Engineer: The target is a flavin reductase from Bacillota: MKIIAITGSVAGRKTRVALDYVIQEIAKHNHTIDTEIINIGDYDLQFSDGRSVDQYNSDTQYVINSIMEADALIVGTPTYQTSIPGALKNIFDLLPMHALVDKSAGIVVTAGSPKYFLMAEQQLKPILSYMGARIVQKYVFIEDCDFDGLEIKNDNILNRLRNLGDDVICSVEHRTWVQNHPMKKDQFPYNDK

The starting minibinder is: GFQKRIDSVKEMVQIVIDILLNGFPLDLFEQGVEQARDMLDNLIKKYGPDELSEDELEQLEEAKEQIEALEEKLEELKNQ

Where do they meet?

Analyst: The 80-residue binder lays its first two helices over the target's Pro114, Phe117 and Leu118, a hydrophobic patch bordered by Glu121, Lys138 and Arg160. Residues numbered above 100 are always the target's. All structures and outcomes here are computed, with nothing measured in a lab.

Engineer: Is binding better after Ile15 to Leu and Gln35 to Glu?

Analyst: It's predicted to be worse. Leu15 keeps Lys115 but loses the hydrophobic patch. Glu35 forms a salt bridge with Arg160, but gives up a hydrogen bond to Phe141's backbone and sits near the negative Glu143. Either mutation could be responsible.

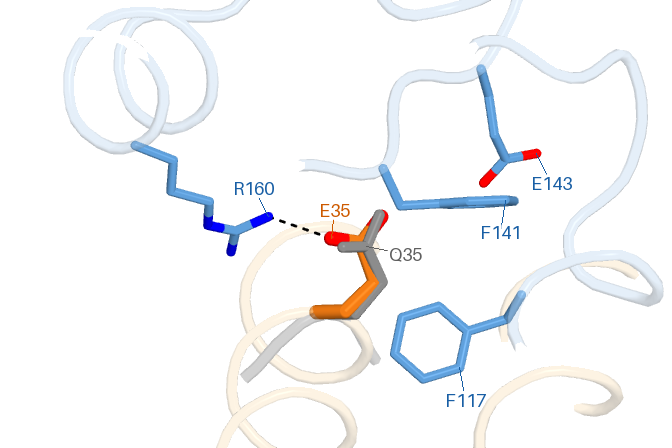
Gln35 to Glu, old side chain gray and new orange, with target Phe117, Phe141, Glu143 and Arg160 in blue. Throughout, dashed lines are the polar contacts of just the one model drawn; the text counts only contacts that most of the models share.

Engineer: Would you expect Met12 to His, Asp27 to Leu and Gln31 to Glu to help engagement?

Analyst: No, they should hinder it greatly. The original residues contact Pro114, Phe117, Gln137 and Tyr139. The mutant cannot be placed reliably, so blaming added polarity beside Phe117 is only an inference.

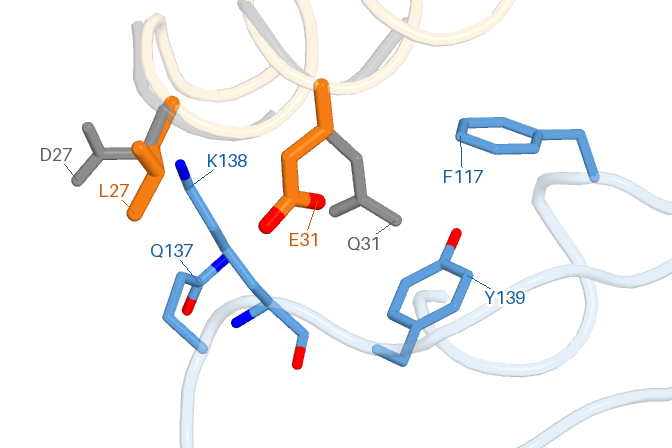
Gln31 to Glu and Asp27 to Leu, with target Phe117, Gln137 and Tyr139.

Engineer: Would it bind better or worse after Asp27 to Tyr and Gln31 to Met?

Analyst: Better, by prediction, and this becomes the baseline. Asp27 reaches only Gln137, whereas Tyr27 rests against it and hydrogen-bonds to Glu121 and Lys125. Met31 loses a bond to Tyr139's backbone but lies against Phe117, Lys138 and Tyr139. Longer reach and nonpolar packing may both contribute.

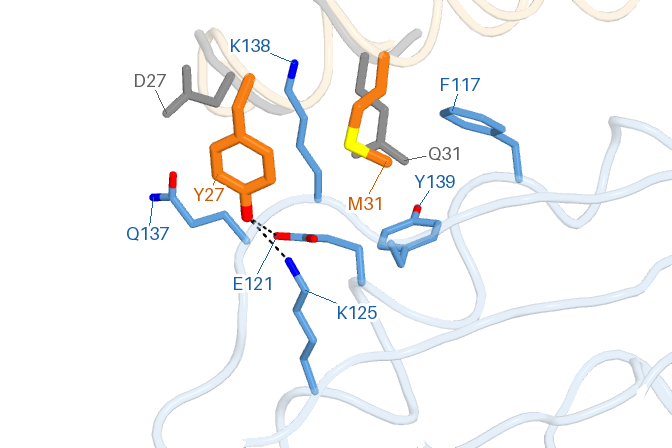
Asp27 to Tyr and Gln31 to Met, with target Phe117, Glu121, Lys125 and Tyr139.

Engineer: How do Glu30 to Ala and Met31 to Phe affect recognition?

Analyst: Predicted recognition suffers. Phe31 touches the same residues as methionine, while Ala30 loses the salt bridge to Lys138. That loss is a likely cause, though the rigid ring may also fit less well.

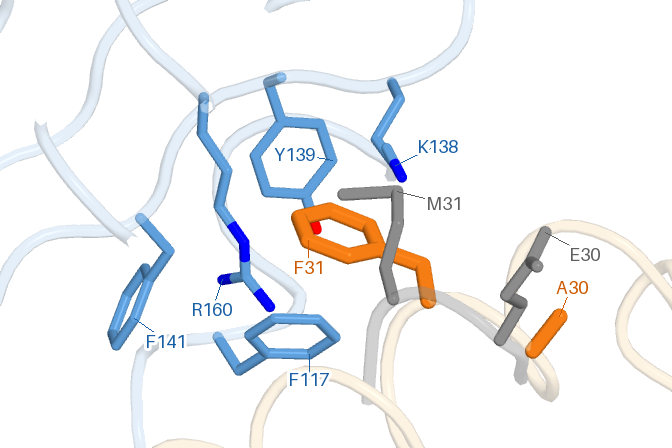
Met31 to Phe and Glu30 to Ala, with target Phe117, Lys138 and Tyr139.

Engineer: Do Ile19 to Ala and Glu30 to Asp give the target a stronger partner?

Analyst: No, a weaker one is expected. Asp30 preserves the Lys138 salt bridge, but alanine seems too short to replace isoleucine against Phe117 and Leu118.

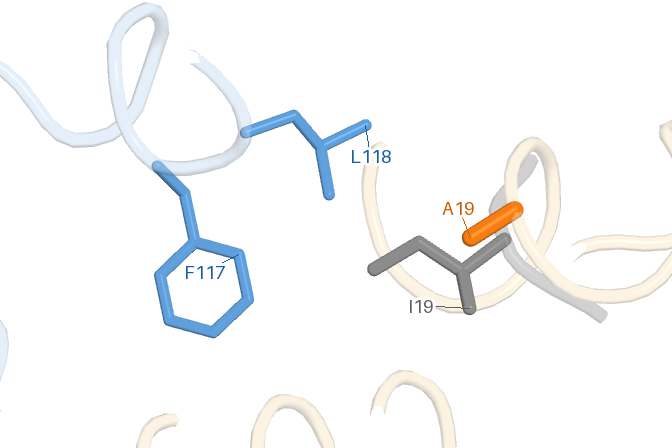
Ile19 to Ala, with target Phe117 and Leu118.

Engineer: With Leu21 to Asp, Glu34 to Asp and Gln35 to Tyr, is the binder less sticky?

Analyst: No, it's modelled as stickier, and all three mutations enter the baseline. Tyr35 trades glutamine's hydrogen bond to Arg160 for packing against Arg160 and Phe141, keeps Phe117, and bonds to Phe141's backbone. Asp34 only grazes Arg160, and position 21 makes no lasting contact. The ring plausibly helps, but its effect isn't isolated.

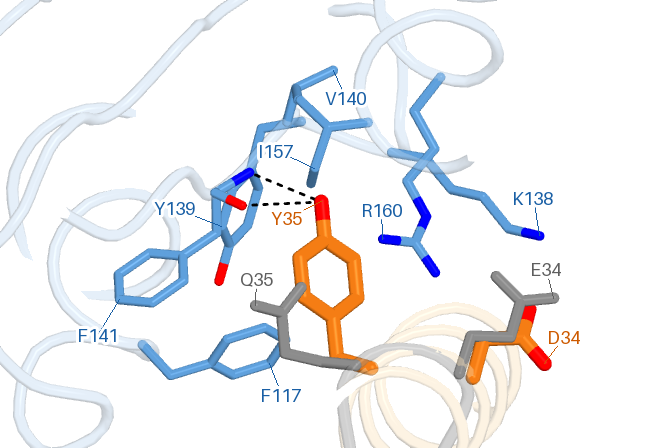
Gln35 to Tyr and Glu34 to Asp, with target Phe117, Phe141 and Arg160.

Engineer: Is binding better after Arg5 to His, Tyr27 to Lys and Asp34 to Asn?

Analyst: It's predicted to be far worse. Lys27 loses tyrosine's bonds to Glu121 and Lys125, which probably outweighs any relief from removing Arg5's charge near Lys153. Position 34 stays marginal.

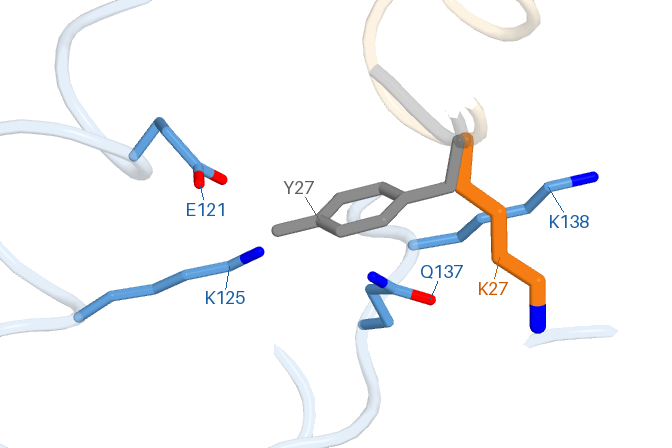
Tyr27 to Lys, with target Glu121, Lys125, Gln137 and Lys138.

Engineer: Should Arg5 to Val, Tyr27 to Asp and Met39 to Gln help engagement?

Analyst: No, they're expected to hinder it. Val5 makes no lasting contact, and Gln39 gains a hydrogen bond to Glu143, but Asp27 loses Glu121 and Lys125. With either charge at 27 faring poorly, tyrosine's reach and ring seem to matter.

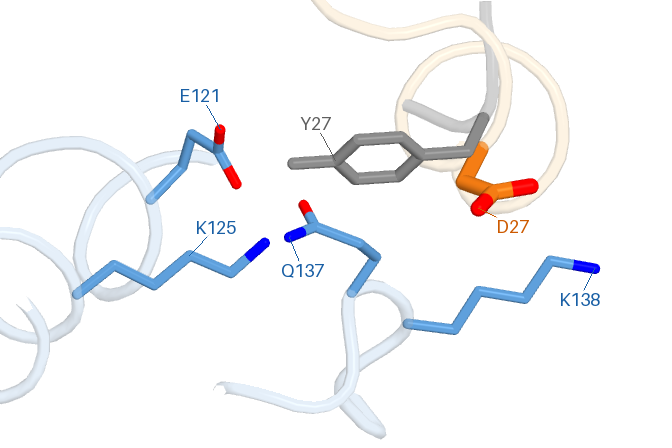
Tyr27 to Asp, with target Glu121, Lys125, Gln137 and Lys138.

Engineer: Better or worse after Ile19 to Met, Glu30 to Asp and Asn42 to His?

Analyst: Worse, the prediction says. Met19 and Asp30 keep their predecessors' partners, and position 42 loses only a faint touch, so the contacts explain little. Ile15 does slip off Phe117, suggesting disturbed packing.

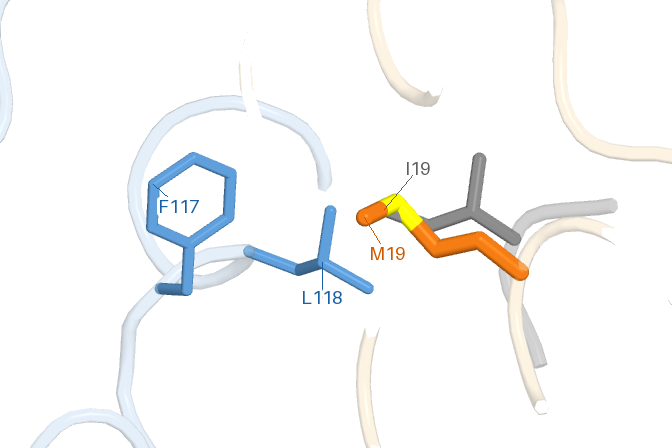
Ile19 to Met, with target Phe117 and Leu118.

Engineer: What do Ser8 to Asp and Asn42 to Gln do to recognition?

Analyst: Computed recognition is essentially the same, so the baseline stays. Asp8 sits more firmly against Pro114 but near the like-charged Glu143, while Gln42 bonds to Asp146. Gains and costs may cancel.

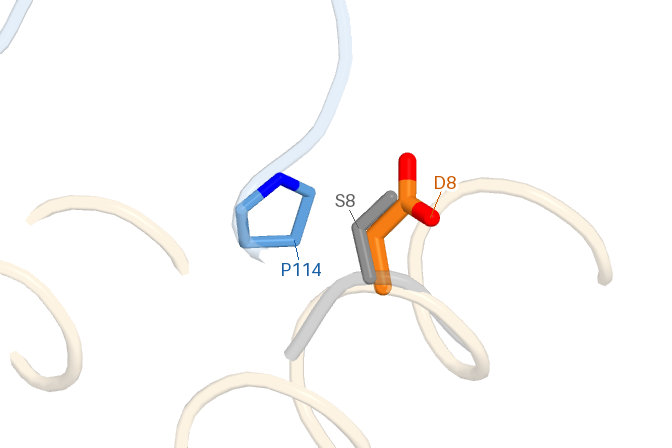
Ser8 to Asp, with target Pro114.

Engineer: Could Arg5 to His, Ile19 to Val and Asp38 to Lys make a stronger partner?

Analyst: No, a far weaker one is predicted. Lys38 pairs with Glu143, abandoning aspartate's salt bridge to Arg160 and hydrogen bond to Asn156. Val19 loses Phe117, and Tyr27 loses its Glu121 bond. Charge reversal and thinner packing may both hurt.

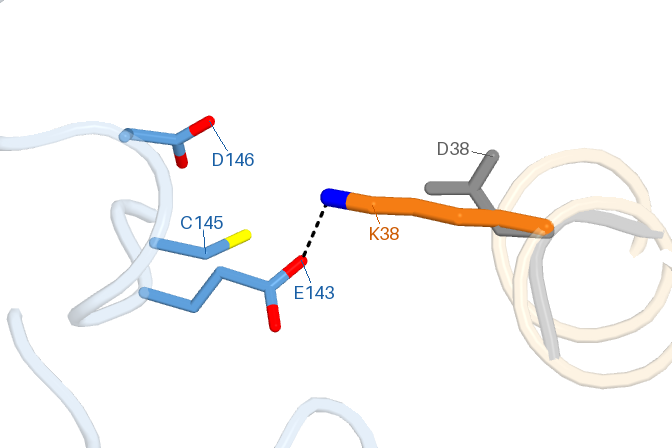
Asp38 to Lys, the old binder overlaid on the new pose, with target Glu143, Cys145 and Asp146.

Engineer: Is the binder less sticky with Ser8 to Asp and Glu65 to Gln?

Analyst: No, it's modelled as equally sticky, and neither is kept. Asp8 again meets Pro114 close to Glu143, while position 65 lies outside the interface.

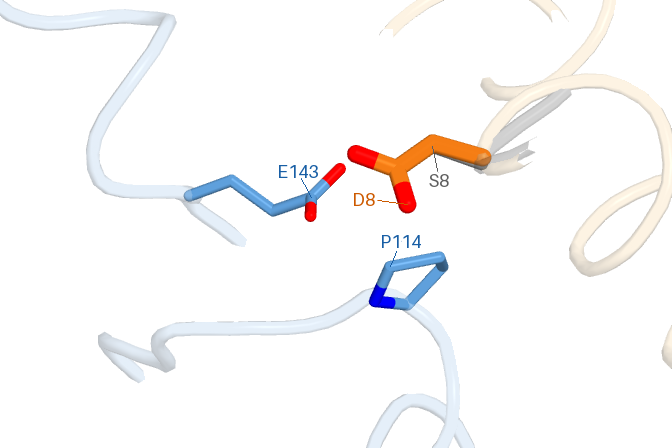
Ser8 to Asp, with target Pro114 and Glu143.

Engineer: Is binding better after Val16 to Ala, Phe24 to Tyr and Tyr35 to Gln?

Analyst: Predicted binding is unchanged, and so is the baseline. Gln35 loses Phe141 but hydrogen-bonds to Arg160. In the binder's loop, Tyr24 keeps Leu118 and bonds to Gln122, while position 16 stays off the target. Either the other mutations compensate, or Tyr35 matters less than its contacts suggest.

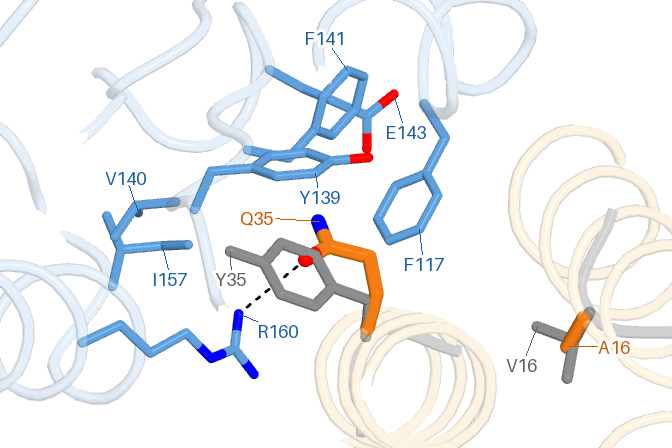
Tyr35 to Gln and Val16 to Ala, with target Phe117, Phe141 and Arg160.

Engineer: Would you expect Tyr27 to Asn, Tyr35 to Asn and Met39 to Val to help?

Analyst: No, they should hinder engagement severely. Asn27 retains only Gln137, Asn35 loses Phe141, and position 39 remains peripheral. The short amides probably cannot cover the surface that both rings span.

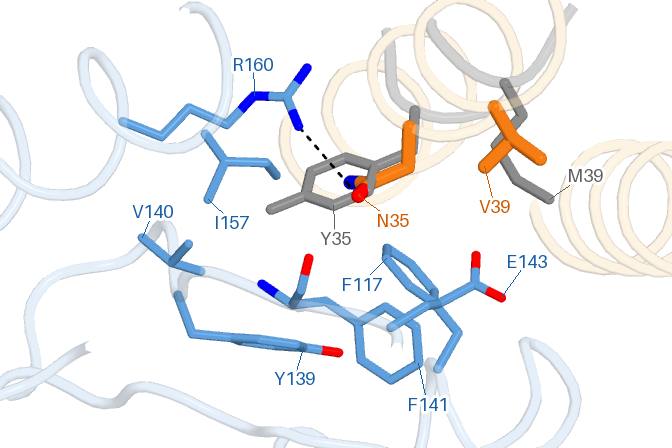
Tyr35 to Asn and Met39 to Val, with target Phe117, Phe141, Glu143 and Arg160.

Engineer: Better or worse after Glu58 to Ala and Glu65 to Gln?

Analyst: Neither, it should be similar, so the baseline holds. Both sit on the third helix, clear of the target. Tyr35 swaps its Phe141 backbone bond for bonds to Glu143 and Asp146, suggesting that backbone bond is dispensable.

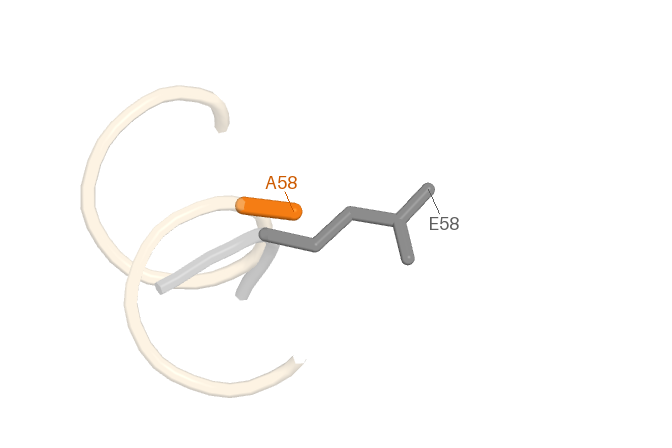
Glu58 to Ala, with no target residue close enough to draw.

Engineer: How do Ile15 to Lys, Phe24 to Arg and Met31 to Leu affect recognition?

Analyst: Predicted recognition suffers badly. Lys15 bonds to Lys115's backbone but leaves Pro114 and Phe117, Arg24 loses Leu118, and Leu31 loses Lys138. Charged side chains probably make poor cover for this hydrophobic patch.

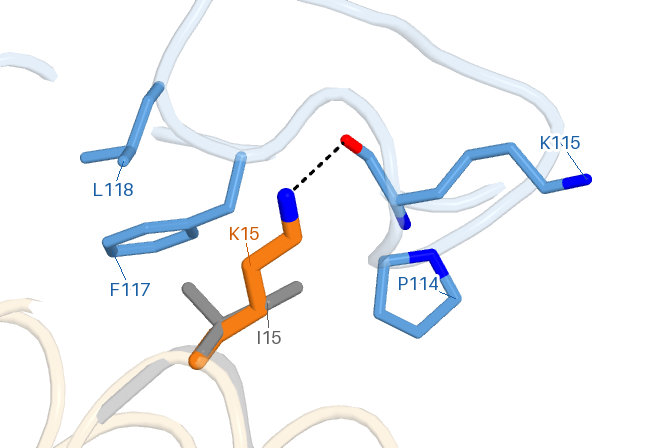
Ile15 to Lys, with target Pro114, Lys115, Phe117 and Leu118.

Engineer: Which design comes out best overall?

Analyst: The mutant carrying Leu21 to Asp, Asp27 to Tyr, Gln31 to Met, Glu34 to Asp and Gln35 to Tyr. It has a confidently modelled interface and is predicted to bind far better than the start: GFQKRIDSVKEMVQIVIDILDNGFPLYLFEMGVDYARDMLDNLIKKYGPDELSEDELEQLEEAKEQIEALEEKLEELKNQ

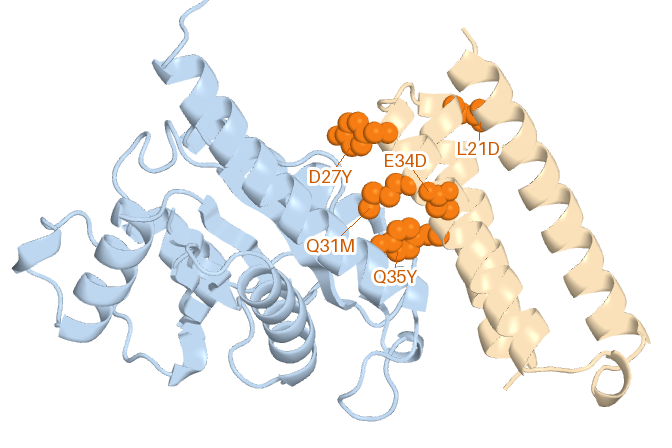
The final complex, target pale blue and binder pale orange, with side chains that differ from the start as orange spheres.

Engineer: So what does this target want from a binder?

Analyst: The predictions favor hydrophobic cover over its Pro114, Phe117, Leu118 and Tyr139, supplied by the binder's Met12, Ile15, Ile19, Phe24, Leu28 and Met31. Around that, they favor Tyr27 reaching Glu121 and Lys125, Glu30 pairing with Lys138, and Asp38 pairing with Arg160. Tyrosine suits position 35, although glutamine does about as well alongside Tyr24 and Ala16.

They disfavor charges on the hydrophobic patch, shortened or reshaped isoleucines, short or charged residues at 27, and removing the acids at 30 and 38. Because every mutant combines mutations, each preference for a single position remains an inference.